Q: What chemical problem does this site on the SnoaL-like domain-containing protein pose for a binder?

A: The surface is mostly helical and mixes nonpolar side chains with charged ones and small residues. A binder has to cover the greasy parts without stranding polar groups away from water.

Q: The target sequence is: MPKANLEIIRSTYEGSASSNAKHLAEALSEKVEWTEAEGFPYGGTYIGVEAIMENVFSRLGSEWNDYKASVNMYHEVSGKDVIIAEGMYSGVYKDTGKSFEAEFVHVWQLENGKIVKFKQYVDSHLVREAMKS

The starting minibinder, 72 residues long, is: SIEMKVVKKLLKFFKKNNPKMFKIFKGLAKEAKEEGKVNKKILYFVVNAVLAEEDFPKELFKEAFAIIHQIP

Modelled complex:
């Protein structure tokens, strides 16, 4: 029995950091379109796993301490393979030592149990304020 | 296989740099091998997550990723 889309998406948020990362990597399609909000420090649209790792995840991992996305609510879009997660980011920027908390919305689109699109909406001002000396 | 050769290099990398991370990665590598899911994509995300759990310098991220890039 294939996993439900909601189960797939929950598994990328609700475990340990390494378990979440493993589940995300398993669920990503080869040509996934990954959009970080334009105002976010790493804003842009990245195609495929290598681009996402180089431009988003490795920078988050190396530049921030305790960077975490905590989901408050999931929404299943009726009649579509779309999951919406809303919640709170938190983290500490290494170079300043400043912390932030910012609300986010993540829109996940799947096809046949694989993630084909991701779009982040986030209060980028709060993120960028942590990066200012 | 090239993937398993890379896993062995990553084990040496973690053992050299942090015994705690070595233990964590060793467990994850064993699980992935048993599941038949050792590939470049999985290694990228798992290694990044393990490194990010500690305050590691950017140079160590680059070193670990260079090892993973040996997979074509």
């Amino acid at each position: 029995m294939p996993k439900a889309n909601l189960e797939i998406i929950r598994s990328t948020y609700e475990g340990s950091a390494s378990s979440n990362a493993k589940h995300l990597a398993e669920a990503l399609s080869e040509k996934v379109e990954w959009t970080e909000a334009e105002g976010f420090p790493y804003g842009g649209t990245y195609i495929g796993v290598e681009a996402i790792m180089e431009n988003v995840f490795s920078r988050l991992g190396s530049e921030w301490n305790d960077y975490k996305a905590s989901v408050n609510m999931y929404h299943e879009v009726s009649g579509k393979d779309v999951i919406i997660a809303e919640g709170m980011y938190s983290g500490v920027y290494k170079d300043t030592g400043k912390s932030f908390e910012a609300e986010f919305v993540h829109v996940w689109q799947l096809e046949n149990g694989k993630i084909v699109k991701f779009k982040q909406y986030v209060d980028s001002h709060l993120v960028r304020e942590a990066m200012k000396s | 296989s090239i993937e398993m050769k890379v896993v062995k290099k990553l084990l040496k990398f973690f053992k050299k740099n942090n015994p705690k991370m070595f233990k964590i990665f060793k467990g994850l590598a064993k699980e992935a091998k048993e599941e038949g899911k050792v590939n470049k994509k999985i290694l990228y995300f798992v290694v990044n997550a393990v490194l990010a759990e500690e305050d590691f310098p950017k140079e160590l991220f680059k070193e670990a990723f260079a090892i993973i890039h040996q997979i074509p």

What is the evidence for comparing its variants?

A: All structures and effects here are predicted, and none rests on measured binding. Each round makes replacements in the parent sequence, the best binder so far, and is judged against it.

Q: What happens with K to R at position 37, in a loop, plus K to E at position 40, in helix 3?

A: The pair ranks far lower, with no reliable placement on the target. In the parent sequence, K37 forms a salt bridge with target E26, and K40 with target E50. Arginine keeps its charge, whereas glutamate would face another acid. Repulsion is a plausible cause, though neither replacement is tried alone.

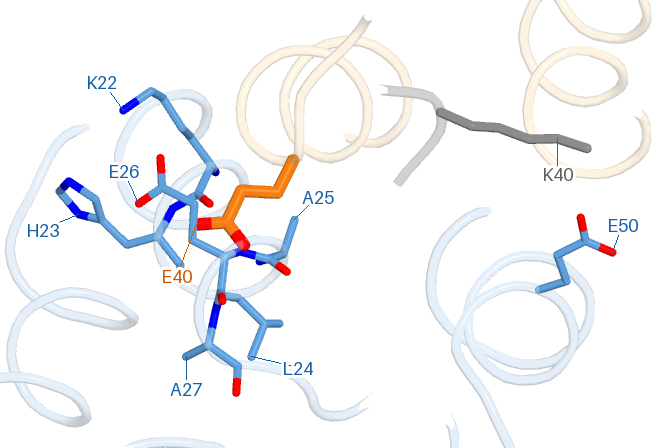
K to E at position 40, overlaid on the parent pose near target E26 and E50, with the old side chain gray, the new orange and target residues blue. Throughout, dashed lines are the polar contacts of just the one model drawn; only those that persist from model to model count as bonds in the text.

Q: And F to L at position 45, in helix 3?

A: The predicted effect is strongly negative. Binder F45 nestles among target A21, L24, A25, L28, V49, M53 and F57, while the variant's position is uncertain. Leucine is also nonpolar, but probably cannot fill this pocket as the ring does.

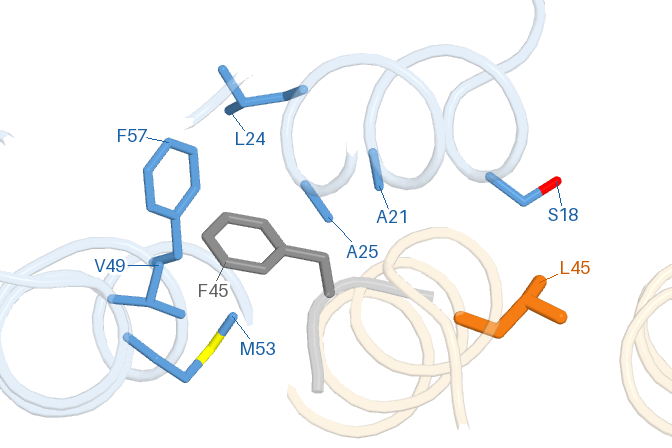
F to L at position 45, overlaid on the parent pose among target L24, A25, M53 and F57.

Q: What about A to T at position 49, in helix 3, with F to H at position 61, in helix 4?

A: This variant is predicted to bind far worse, and no dependable complex emerges. Binder A49 grazes target A17, S18 and A21, and binder F61 lies against target G61 and S62. Threonine may crowd a tight spot, or histidine may suit that surface poorly.

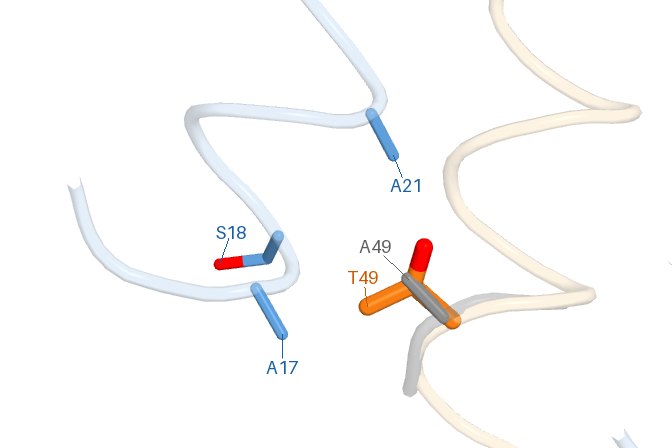
A to T at position 49, with target A17, S18 and A21.

Q: How does V to L at position 46, in helix 3, fare?

A: It ranks far lower. Valine rests against target K22, whereas leucine only brushes target S18. Binder N48 loses its hydrogen bond to the backbone of target F57, and binder I42 and A52 lose contacts too. Despite some gains, including a hydrogen bond from binder H69 to target E50, the longer side chain seems to unseat the helix.

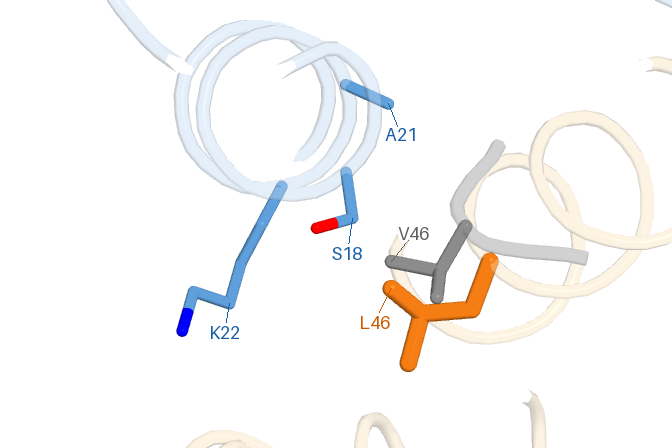
V to L at position 46, with target S18, A21 and K22.

Q: What comes of F to W at position 45 together with F to H at position 61?

A: The predicted effect is large and negative. Both phenylalanines touch the target in the parent sequence, but the variant cannot be placed with confidence. Tryptophan may overfill the nonpolar pocket, although the histidine could also be responsible.

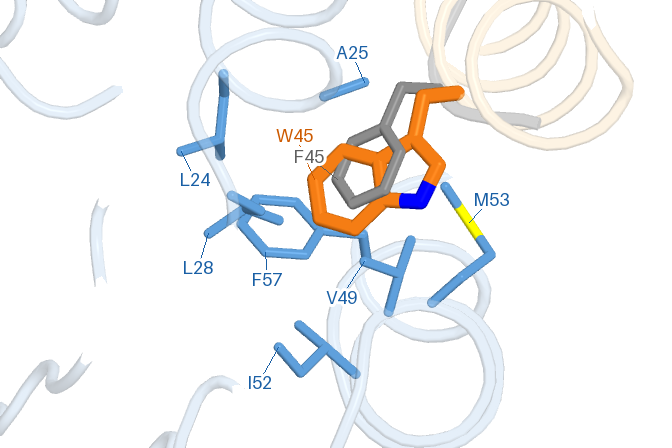
F to W at position 45, with target L24, L28, V49, M53 and F57.

Q: And L to F at position 28, in the binder's helix 2?

A: It ranks higher and becomes the parent sequence. Leucine touches target S18; phenylalanine instead meets target K22, whose hydrocarbon stem may suit a flat ring. Binder A49 also settles against target A17, while the salt bridge from binder K37 to target E26 and the contact of binder Y44 with target E50 disappear.

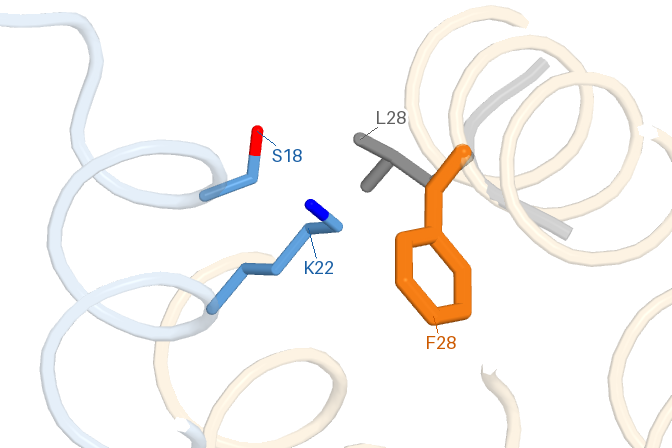
L to F at position 28, with target S18 and K22.

Q: What does I to H at position 24, in the same helix, do?

A: It is predicted to bind worse. Isoleucine skims target S18, and histidine makes no lasting contact. So faint a contact explains little; the more polar ring might disturb the binder's own packing.

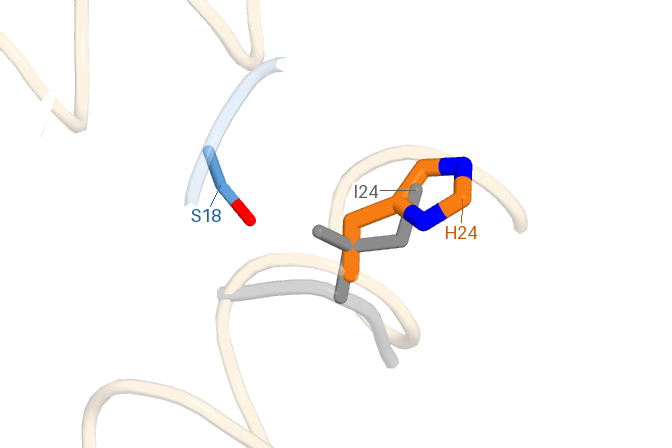
I to H at position 24, with target S18.

Q: How about N to L at position 48, in helix 3?

A: The variant ranks far lower. Asparagine touches target M53 and hydrogen-bonds to the backbone of target F57. Leucine contacts target M53, F57 and S58, but its side chain cannot make that bond, and binder A52 leaves target G61. Extra nonpolar contact apparently does not make up for a well-placed polar one.

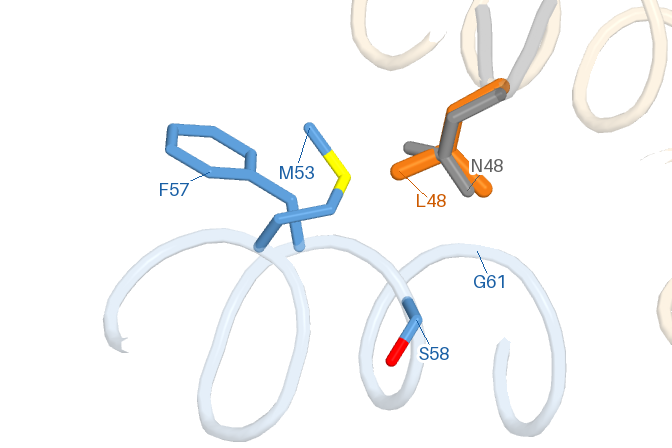
N to L at position 48, with target M53, F57, S58 and G61.

Q: What follows from Y to L at position 44, in helix 3, with K to L at position 58, in helix 4?

A: The predicted effect is positive, and both replacements are carried forward. Binder L44 sits against target M53, as the tyrosine does. Binder K58 lightly touches target S62 and E63, and L58 only S62. These similar contacts do not explain the gain, and this round cannot apportion it.

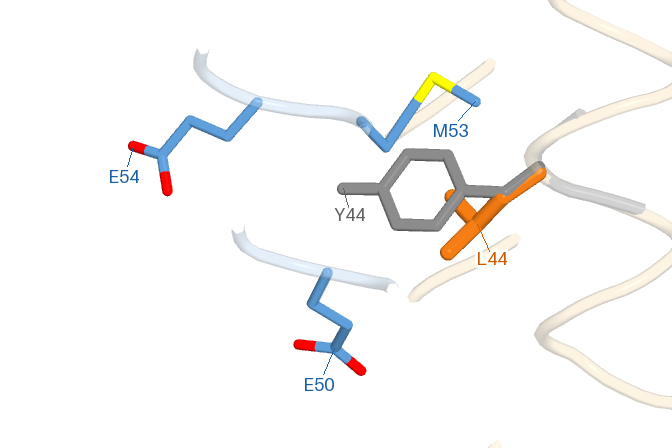
Y to L at position 44, with target E50, M53 and E54.

Q: And F to I at position 56, in a loop?

A: Predicted binding is far worse. The backbone of binder F56 hydrogen-bonds to target K94, while isoleucine holds no steady contact. The binder shifts, parting its A52 from target G61 and its E53 from target A17. Since the bond comes from the backbone, the ring probably acts indirectly, by shaping the loop.

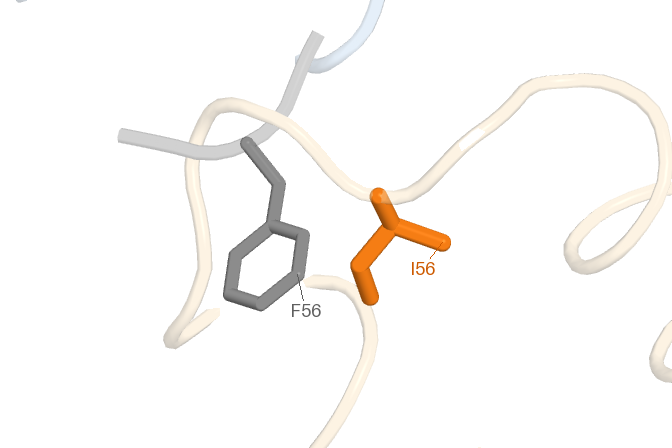
F to I at position 56, with the old binder overlaid on the new pose.

Q: What about K to T at position 37 plus N to Q at position 48?

A: Together they rank far lower, leaving the binding arrangement unresolved. Binder K37 by now only grazes target E26, whereas binder N48 still bonds to the backbone of target F57. Glutamine's extra carbon may push the amide out of position, but threonine's share is unknown.

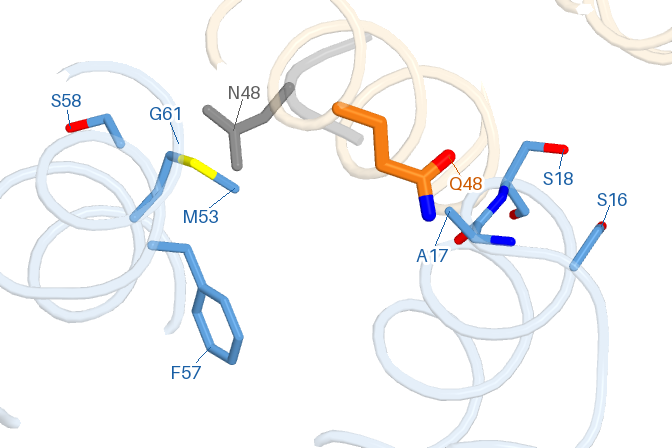
N to Q at position 48, overlaid on the parent pose near target M53, F57 and S58.

Q: How do E to Y at position 35, in helix 2, and F to N at position 45 fare together?

A: Their predicted effect is strongly negative, with no trustworthy pose. Tyrosine cannot keep binder E35's salt bridge to target K22, and asparagine offers a small polar group to the greasy pocket that F45 fills. Either could hurt.

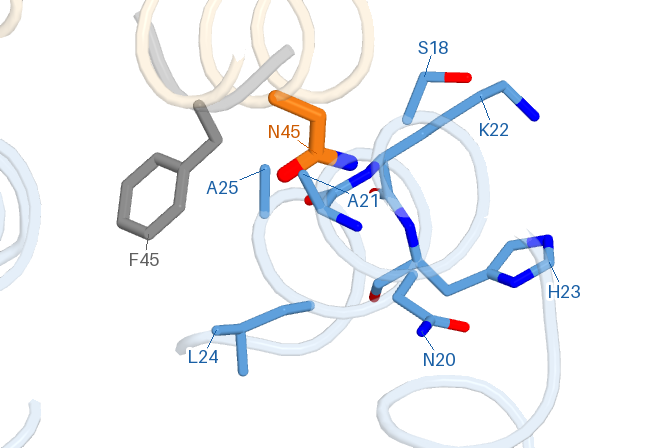
F to N at position 45, overlaid on the parent pose near target A21, L24 and A25.

Q: What does M to A at position 21, in helix 2, do?

A: It is predicted to bind better and joins the parent sequence. Neither residue keeps contact with the target. Elsewhere, binder D55 gives up target N65 and a salt bridge with target K94, and approaches the like-charged target D66. None of this explains an improvement; a change in how the binder's helices fit together is one possibility.

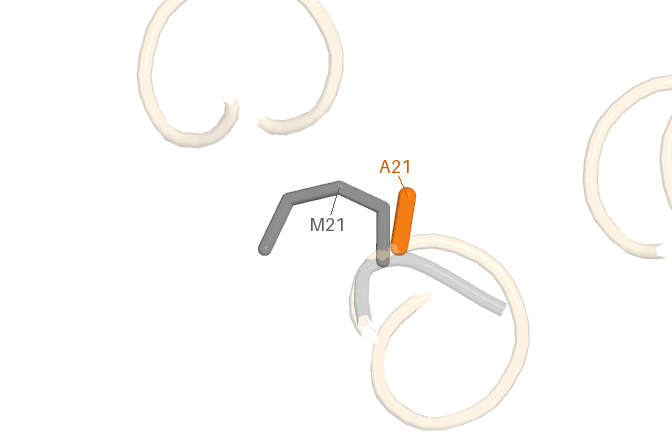
M to A at position 21, with no target residue near enough to show.

Q: And F to L at position 28 with L to K at position 58?

A: The ranking is about the same, so the parent sequence stays. Binder position 28 trades target K22 for S18, and binder K58 meets target S62 and E63. Binder A49 loses target A17, while binder K37 and I42 gain contact with target E26 and A25, respectively. These exchanges may balance, so F28 appears dispensable in this combination.

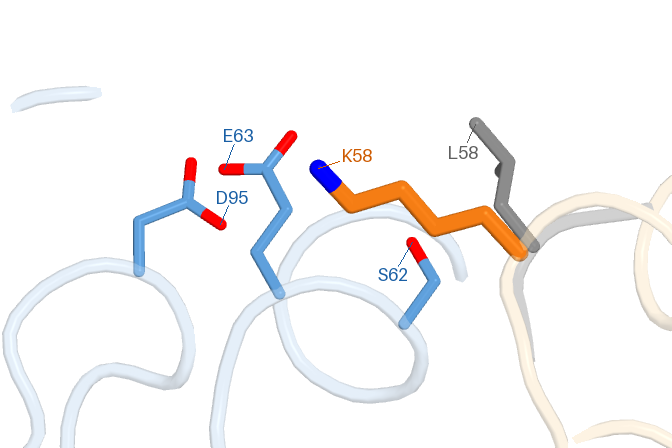
L to K at position 58 in the paired variant, with target S62, E63 and D95.

Q: What happens with E to I at position 53, in helix 3?

A: It ranks far lower, and its placement becomes unreliable. The glutamate only just reaches target A17, too little to explain the drop. A branched, nonpolar residue may suit this stretch of helix poorly.

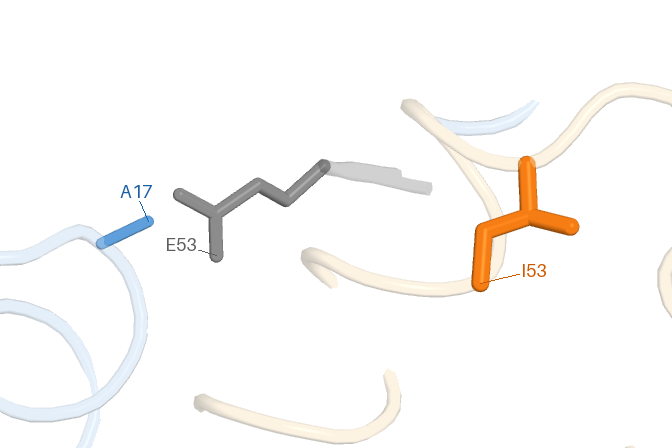
E to I at position 53, overlaid on the parent pose near target A17.

Q: What about L to K at position 58 alone?

A: The predicted effect is roughly neutral, and leucine stays. Lysine touches target S62 more fully than leucine does, without evident benefit. This suggests that the earlier paired gain comes mainly from L44, although the surrounding sequence now differs.

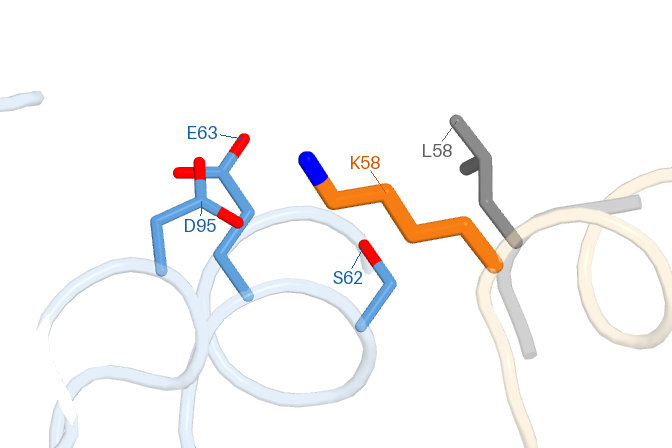
L to K at position 58 alone, with target S62, E63 and D95.

Q: And F to R at position 61?

A: It ranks about level and is not kept. Arginine preserves the contacts with target G61 and S62 and adds a hydrogen bond to the backbone of target S58. Salt bridges form from binder E31 to target K22 and from binder D55 to target K94, but binder F56 loses its bond to that K94. Position 61 apparently does not require an aromatic ring.

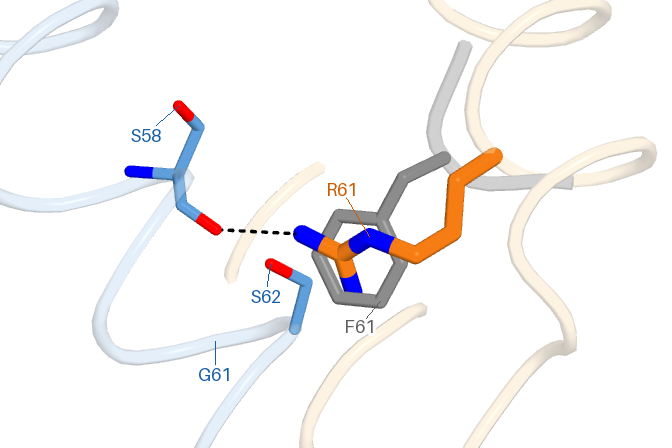
F to R at position 61, with target S58, G61 and S62.

Q: Which design ranks highest overall?

A: The one with M to A at position 21, L to F at position 28, Y to L at position 44 and K to L at position 58. It ranks far above the start, with a confidently predicted interface.

Its sequence is: SIEMKVVKKLLKFFKKNNPKAFKIFKGFAKEAKEEGKVNKKILLFVVNAVLAEEDFPLELFKEAFAIIHQIP

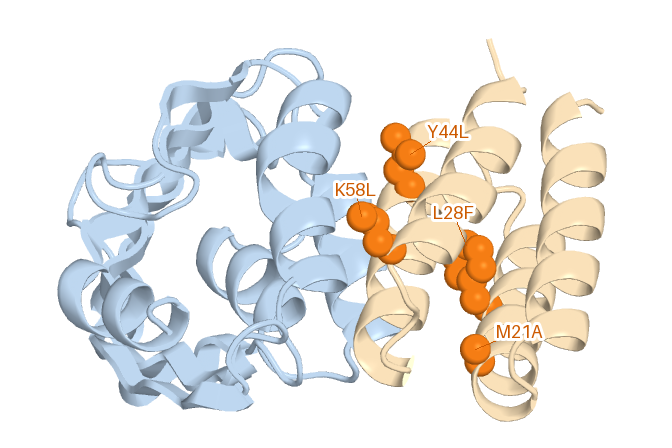
The final complex, with the target pale blue, the binder pale orange and side chains that differ from the start as orange spheres.

Q: What does this target want from a binder?

A: The predictions favor an interface carried by binder helix 3: phenylalanine at 45 for the nonpolar pocket, compact valine at 46, asparagine at 48 for the backbone of target F57, and probably leucine at 44 against target M53. Binder K40 and E35 complement target E50 and K22, and small A49 fits beside target A17, though these are changed only in pairs.

Around that core, they favor binder F56 in the loop, and A21, I24 and E53 despite little direct contact. Phenylalanine at 28 helps in one setting, while 58 accepts leucine or lysine, and 61 phenylalanine or arginine. They disfavor shrinking the side chain at 45, lengthening it at 46 or removing the amide at 48, and, less certainly, placing an acid opposite target E50.